Researcher: A tryptophan on one helix of this putative archaeal adenylate kinase sits right beside a glutamate, offering a binder both a broad ring and a charge.

The target: MEERYVLAVSGTPGTGKTTVCDVLEALGWKVLSLEDLASEHGCLEEVDANDGAAPIDIHRLAEAWEAPKNGRHVVDGHLAHFLDVDGVVLLRCPPTSLRERLQQRGYSEAKIRANVEWEMTSGHWAELLEFEIDLPIIEFNTASMSIEALAEAIVAWCNDGLPSVELIHQASEAIDWLGESLN

The starting binder, a 72-residue minibinder: MIVEPSKPVERFLALQFLKSASKFLKKLEENGGLSKEEVEEFIEEFIEEEIEKLEIFLKNFDEYMNYGNGIN

Structure prediction before any mutation:
Amino acid sequence: MEERYVLAVSGTPGTGKTTVCDVLEALGWKVLSLEDLASEHGCLEEVDANDGAAPIDIHRLAEAWEAPKNGRHVVDGHLAHFLDVDGVVLLRCPPTSLRERLQQRGYSEAKIRANVEWEMTSGHWAELLEFEIDLPIIEFNTASMSIEALAEAIVAWCNDGLPSVELIHQASEAIDWLGESLN
Amino acid sequence: MIVEPSKPVERFLALQFLKSASKFLKKLEENGGLSKEEVEEFIEEFIEEEIEKLEIFLKNFDEYMNYGNGIN
Repeated sequence: MEERYVLAVSGTPGTGKTTVCDVLEALGWKVLSLEDLASEHGCLEEVDANDGAAPIDIHRLAEAWEAPKNGRHVVDGHLAHFLDVDGVVLLRCPPTSLRERLQQRGYSEAKIRANVEWEMTSGHWAELLEFEIDLPIIEFNTASMSIEALAEAIVAWCNDGLPSVELIHQASEAIDWLGESLN
Repeated sequence: MIVEPSKPVERFLALQFLKSASKFLKKLEENGGLSKEEVEEFIEEFIEEEIEKLEIFLKNFDEYMNYGNGIN
């Protein structure tokens, strides 16, 4: 019998969250959409921005949502790490690749710049630290591995019991896109 | 309103800077034979780049905390 796990699959838009989750679904995981959860709990705010999306009241959703008690689940969403999960799969993507992917999605230049700069400056790590989300975290560069290898690594991580270290030490080993700039 | 990072985030930024500085010093050692003037120039460029990175981070962090980082 498989142990119960609920994982957040987080990262900026364009890092491959849905693709990884599709592979996990094929392996028997249940996939939950953060946006669908927000809709079901009345946590989608009105679409009032130029980008056509509805913001999520993530703190209220985190208070209202009850994690599944059985089976293996992933929550697909860039804010899923705020929810009551057992661990966080954080997807990273090189800023130049991310820009290209977001351009193909038709994002405005302002929205592209905001997301690319957030990724470039390790924004999700800053967010995890700011809100003291001290959970097991596993980080992947989605440009350096096949989606199948990513899914296999996630399953292995679960089978190993979600090994982790203190949040600040995990963050100290994080991918740092700006860390190698000499000359 | 400017939103200042919490203590854990400040520690994270300091650790990233120290890792960058370590890599930079290793690069200087691998390029033996640099004049004092060349070393000083590389140090200045390194510091300027690190300040730019910090400024980019602080701007993005402030924007995120006030408006949500373009995730909509």

How do they meet?

Modeller: All structures and outcomes here come from prediction, and none is measured. That tryptophan is the target's Trp118, touched by the binder's second helix. The binder's first helix lies against target Trp125 and Leu129, and its tail reaches target His78. Each variant is compared with the reference, the best design so far.

Researcher: What happens with Val9 to Pro in the first helix, Glu49 to Val and Tyr64 to Trp in the second, and Asn72 to Met in the tail?

Modeller: Predicted binding is sharply reduced, and no reliable pose emerges. Glu49 and Tyr64 lose the groups that hydrogen-bonded to target Ser181 and Glu127, and proline may disturb the helix. No single edit can be blamed.

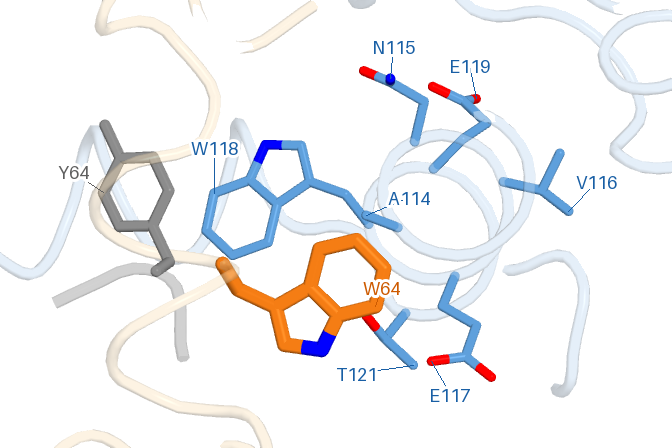
Tyr64 to Trp, overlaid on the reference pose near target Trp118, with the old side chain gray, the new orange and target residues blue. In every panel, a dashed line is a polar contact in that particular model; the text counts only contacts that most of the models share.

Researcher: And Ser20 to Arg, in the first helix?

Modeller: The modelled interaction gets much stronger. Serine had no lasting contact. Arginine forms a salt bridge with target Asp176 and lies against Leu178, Gly179 and Leu182, so both its charge and its length probably help. Binder Lys23 also gains contacts with target Leu182 and Asn183. This becomes the reference.

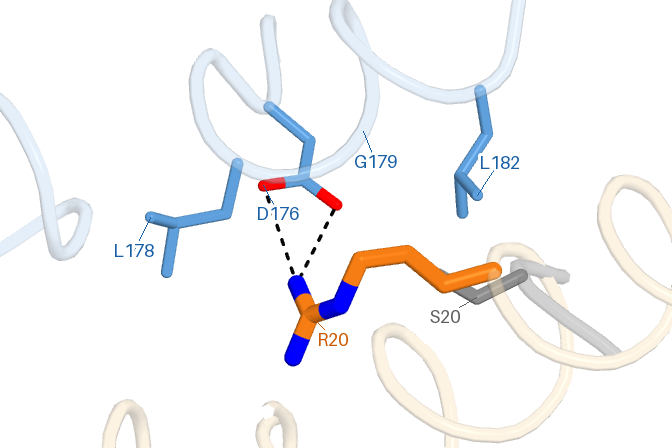
Ser20 to Arg, with target Asp176, Leu178, Gly179 and Leu182.

Researcher: What about Phe46 to Tyr, in the second helix?

Modeller: It is predicted to impair binding severely, leaving no dependable pose. Phenylalanine only grazed target Leu182, so the contacts do not explain why an added hydroxyl costs so much.

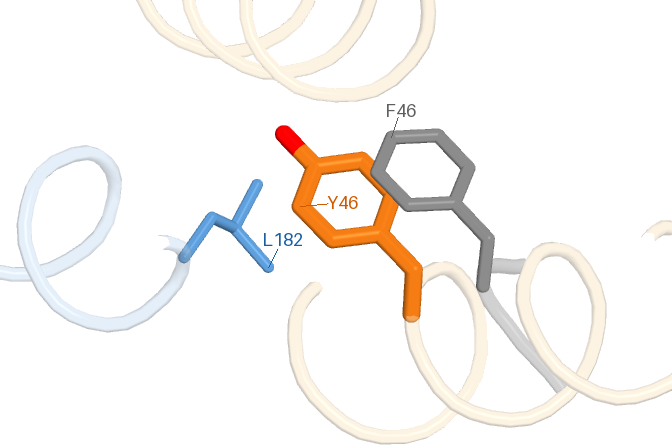
Phe46 to Tyr, beside target Leu182.

Researcher: Suppose we combine Lys23 to Phe, Lys59 to Phe, Phe61 to Ala and, in the tail, Gly70 to Asn?

Modeller: That variant is far less likely to bind, by the model, and its placement is uncertain. The phenylalanines cannot reproduce Lys23's hydrogen bond to target Asn183 or Lys59's salt bridge with Glu117. Alanine removes a ring that rested on target Trp118 and Glu130. Any of these could contribute.

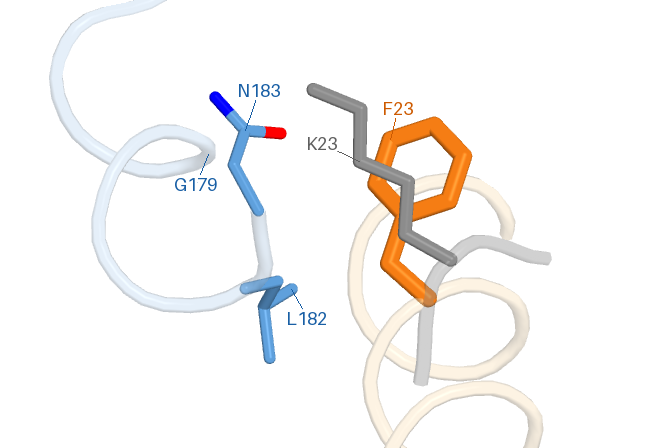
Lys23 to Phe, overlaid on the reference pose near target Leu182 and Asn183.

Researcher: How about Phe61 to Trp, Tyr64 to Val, Asn69 to His and Gly70 to Asn, where the second helix runs into the tail?

Modeller: Predicted binding is improved. The larger ring at 61 keeps target Trp118 and Glu130 and adds Ala126 and Glu127. Val64 still touches Trp118 but gives up tyrosine's hydrogen bond to Glu127. His69 now supplies one, and nestles against target His78, Leu79 and Trp118, where asparagine had no stable partner. Asn70 only brushes the target. The credit belongs to the set, and all four edits join Arg20 in the reference.

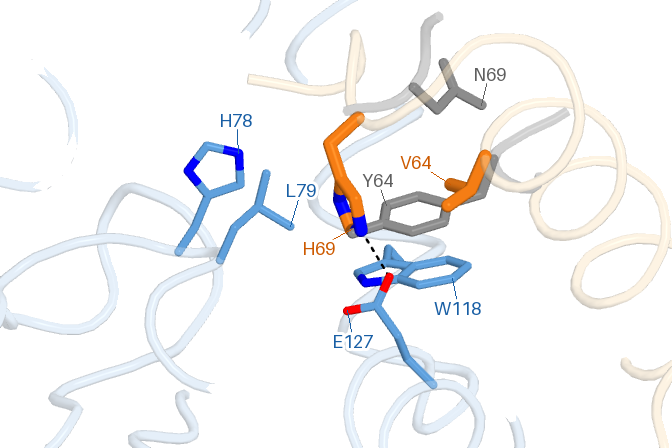
Asn69 to His and Tyr64 to Val, with target His78, Leu79, Trp118 and Glu127.

Researcher: What does Asn60 to Ser do in the second helix?

Modeller: Predicted binding is essentially unchanged, so the reference stays. Asparagine hydrogen-bonded to target Glu117 and touched Trp118, while serine just rests against Glu117. That bond appears dispensable.

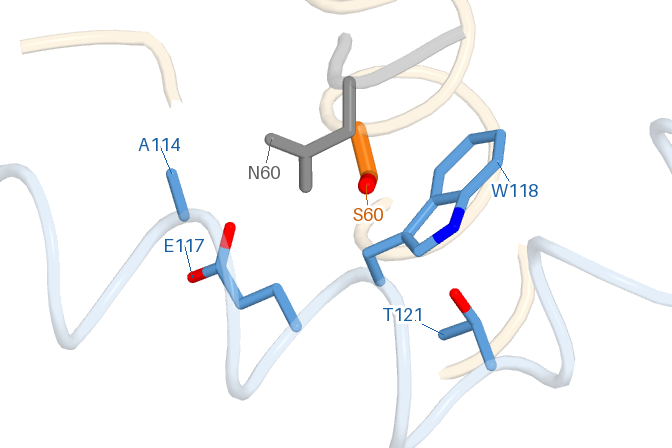
Asn60 to Ser, near target Glu117 and Trp118.

Researcher: And Phe46 to Trp, Lys53 to Ala, Trp61 to Met and Val64 to Thr, all along that helix?

Modeller: The modelled interaction gets weaker. Positions 46, 53 and 64 keep their partners, but Met61 retains only target Glu130, and binder His69 lets go of target Leu79 and Glu127. Losing the broad ring is a plausible cause, though it is not isolated.

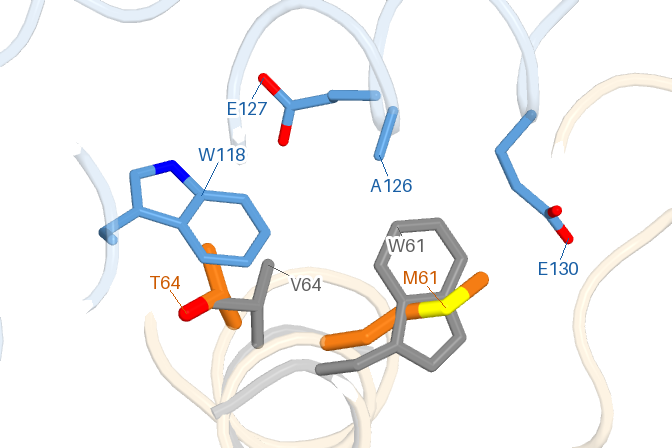
Trp61 to Met and Val64 to Thr, with target Trp118, Ala126, Glu127 and Glu130.

Researcher: What of Arg20 to Phe and Lys23 to His in the first helix, with Phe57 to Tyr and Asn60 to Thr in the second?

Modeller: Predicted binding is greatly reduced, and the binder sits differently. Phe20 holds no steady contact in place of the salt bridge, and His23 leaves target Leu182 and Asn183. Tyr57 hydrogen-bonds to target Glu117 and Thr60 touches Met120, but these new contacts apparently cannot compensate.

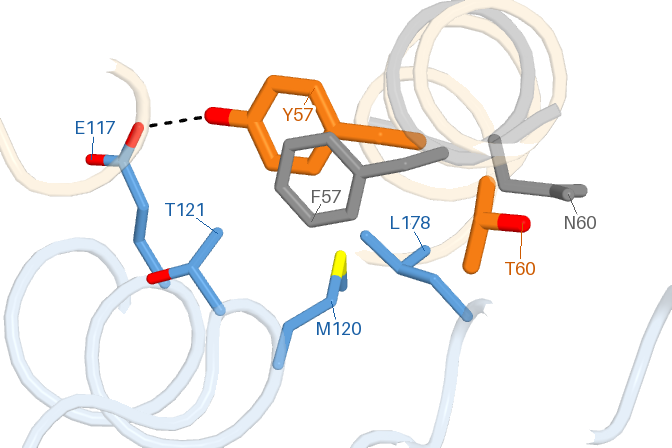
Phe57 to Tyr and Asn60 to Thr near target Glu117 and Met120, with the reference binder overlaid on the variant's pose.

Researcher: How do Lys19 to Arg, Arg20 to Ala, Lys23 to His and Phe57 to Leu fare?

Modeller: They are predicted to impair binding heavily, with no trustworthy pose. Alanine cannot pair with target Asp176, which fits the earlier gain from arginine. However, the other edits also alter residues that met target Ser172, Asn183 and Thr121.

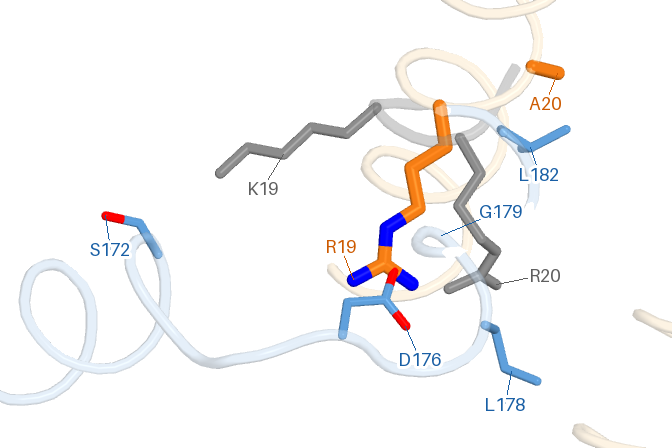
Lys19 to Arg and Arg20 to Ala, overlaid on the reference pose near target Ser172 and Asp176.

Researcher: What about Pro8 to Lys, early in the first helix?

Modeller: The variant is about as likely to bind, by the model. Proline sat against target Leu129, whereas lysine only skims it, Glu132 and Ile168. This edge contact seems to matter little, and the reference keeps proline.

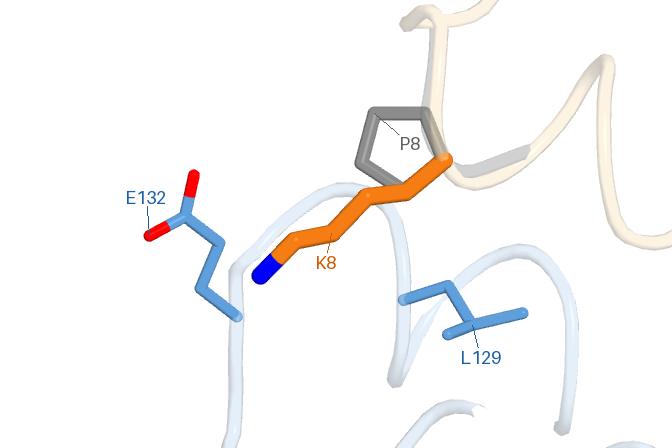
Pro8 to Lys, with target Leu129 and Glu132.

Researcher: And Lys23 to Arg, further along?

Modeller: Predicted binding holds level, and the edit is not adopted. Arginine preserves the contact with target Leu182 and the hydrogen bond to Asn183, probably because both side chains are long with a hydrogen-donating tip.

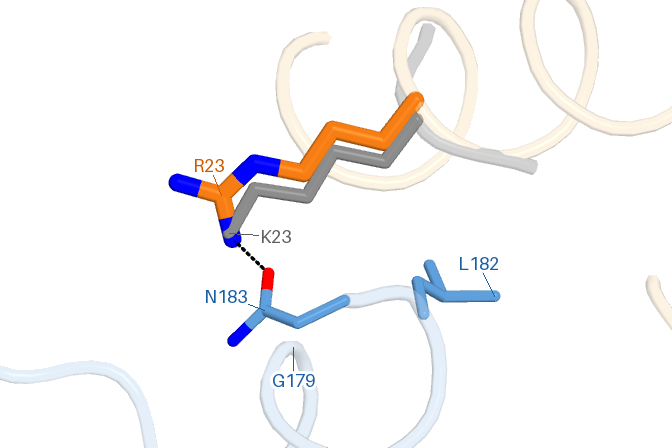
Lys23 to Arg, with target Leu182 and Asn183.

Researcher: Take Lys19 to His, Lys23 to Thr, Phe57 to Asn and His69 to Lys. What follows?

Modeller: The modelled interaction gets far weaker, and no pose is convincing. The shorter residues at 19 and 23 may not reach target Ser172 and Asn183. The variant also loses the rings that lay against target Thr121 and Trp118, so the cause could be shared.

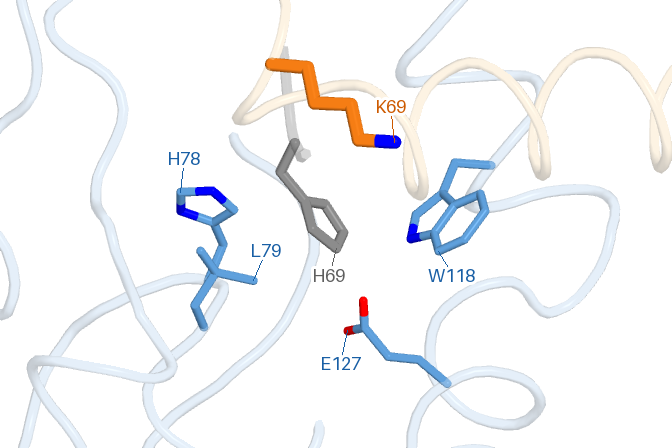
His69 to Lys, overlaid on the reference pose near target His78, Trp118 and Glu127.

Researcher: What about Ser6 to Ile in the opening loop, Arg11 to Asn and Phe12 to Gly in the first helix, and Met65 to Trp in the second?

Modeller: Predicted binding is drastically reduced, without a credible pose. Glycine removes a ring seated among target Ser122, Trp125, Leu129 and Ala171, and may loosen the helix. Isoleucine lacks the hydroxyl that bonded to target Glu130. Both are suspects, but neither is tested alone.

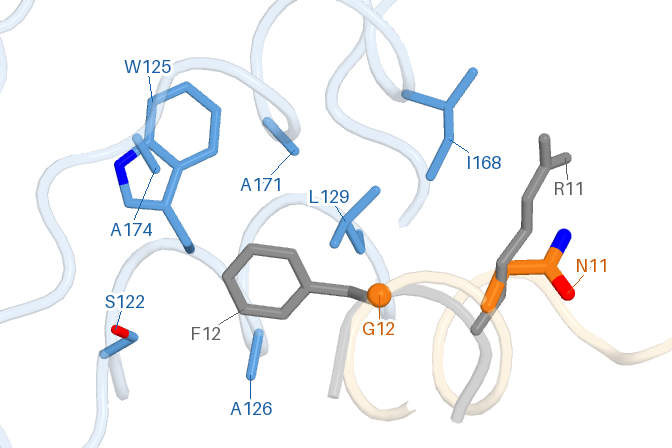
Phe12 to Gly and Arg11 to Asn, overlaid on the reference pose near target Trp125, Leu129 and Ile168.

Researcher: And Arg11 to Trp, Phe12 to Leu, Phe57 to Ser and Trp61 to Tyr?

Modeller: This variant is much less likely to bind, by the model. Trp11 settles against target Ile168, but Leu12 loses Ser122 and Ala171, Ser57 loses Ala126, and Tyr61 merely grazes Ala126. Binder Ser6 also loses its bonds to target Glu130. Shrinking these aromatic residues together probably leaves the hydrophobic surface poorly covered.

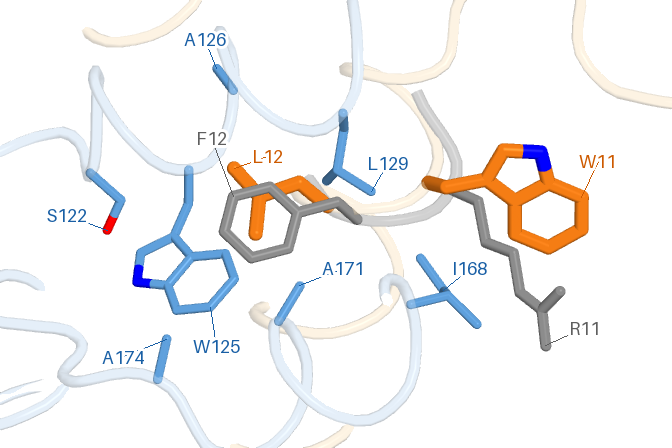
Phe12 to Leu and Arg11 to Trp, with target Trp125, Leu129 and Ile168.

Researcher: What happens with Lys23 to Asn and Met65 to Lys in the helices, plus His69 to Asn and Ile71 to Met in the tail?

Modeller: The modelled interaction gets considerably weaker. Lys65 trades contact with target Phe131 for a salt bridge with Glu130, but Asn23 has no steady partner, Asn69 keeps only Leu79, and Met71 leaves Ala114, Asn115 and Trp118. The new charge pair seems a poor exchange for that packing.

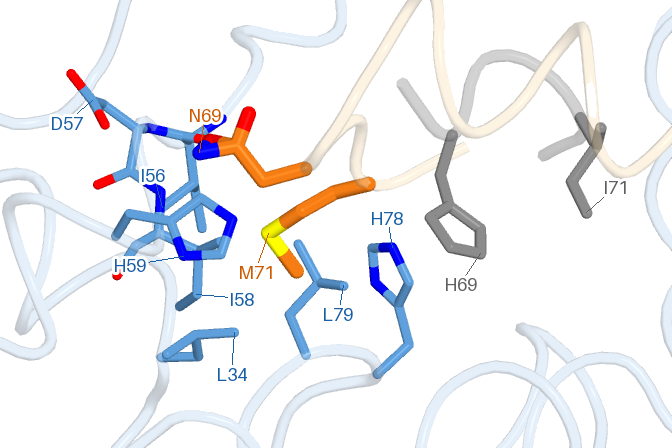
Ile71 to Met and His69 to Asn near target His78 and Leu79, with the reference binder overlaid on the variant's pose.

Researcher: How about Lys53 to Tyr, in the second helix?

Modeller: Predicted binding is about the same, so lysine stays. Tyrosine keeps target Leu178 and adds a hydrogen bond to the backbone of Thr121. Meanwhile binder Ile71 loses its bond to target Asn115, so gains and losses may cancel.

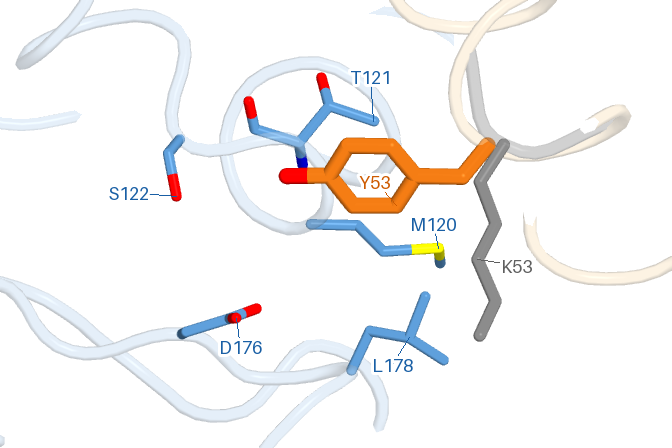
Lys53 to Tyr, with target Thr121 and Leu178.

Researcher: And Lys53 to Tyr together with Arg11 to Glu, Gln16 to Leu and Ile71 to Leu?

Modeller: The modelled interaction is neither clearly stronger nor weaker. Tyr53 behaves as before, and Glu11 forfeits only a glancing touch on target Ile168. Leu16 stays against Asp176 without glutamine's bond to Ser122. Leu71 keeps the packing on Ala114, Asn115 and Trp118, suggesting either branched side chain fits.

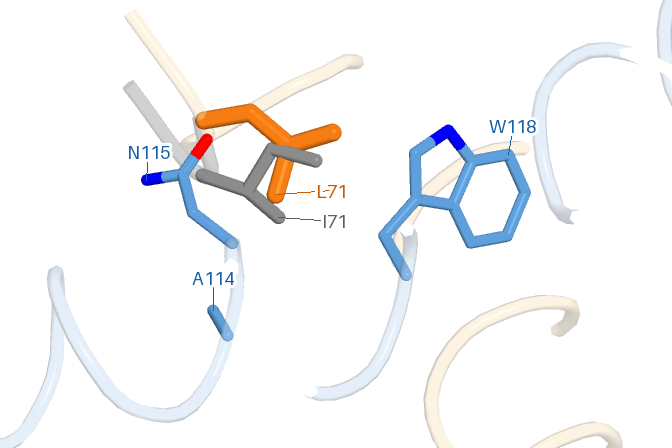
Ile71 to Leu, with target Ala114, Asn115 and Trp118.

Researcher: Which design comes out best overall?

Modeller: The one carrying Ser20 to Arg, Phe61 to Trp, Tyr64 to Val, Asn69 to His and Gly70 to Asn. Its predicted binding is much improved over the start, with a confidently modelled interface.

Its sequence: MIVEPSKPVERFLALQFLKRASKFLKKLEENGGLSKEEVEEFIEEFIEEEIEKLEIFLKNWDEVMNYGHNIN

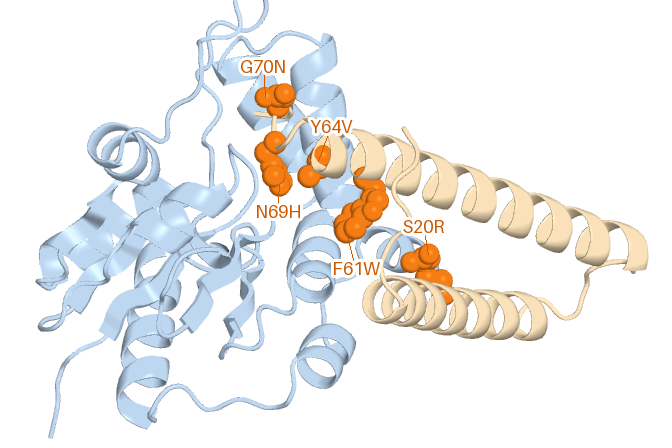
The whole final complex, with the target pale blue, the binder pale orange and side chains that differ from the start as orange spheres.

Researcher: So what does this target want from a binder?

Modeller: The predictions most clearly favor arginine at binder position 20, pairing with target Asp176, with lysine or arginine at 23 reaching Leu182 and Asn183. On evidence from combined edits, they favor Phe12 against target Trp125 and Leu129, Phe57 against Thr121 and Ala126, and Trp61, His69 and a branched hydrophobic residue at 71 around Trp118. Binder positions 8, 53 and 60 tolerate the replacements tried. The predictions argue against tyrosine at 46, removing Arg20, shortening residue 23 or shrinking the aromatic core, even when new polar contacts appear elsewhere.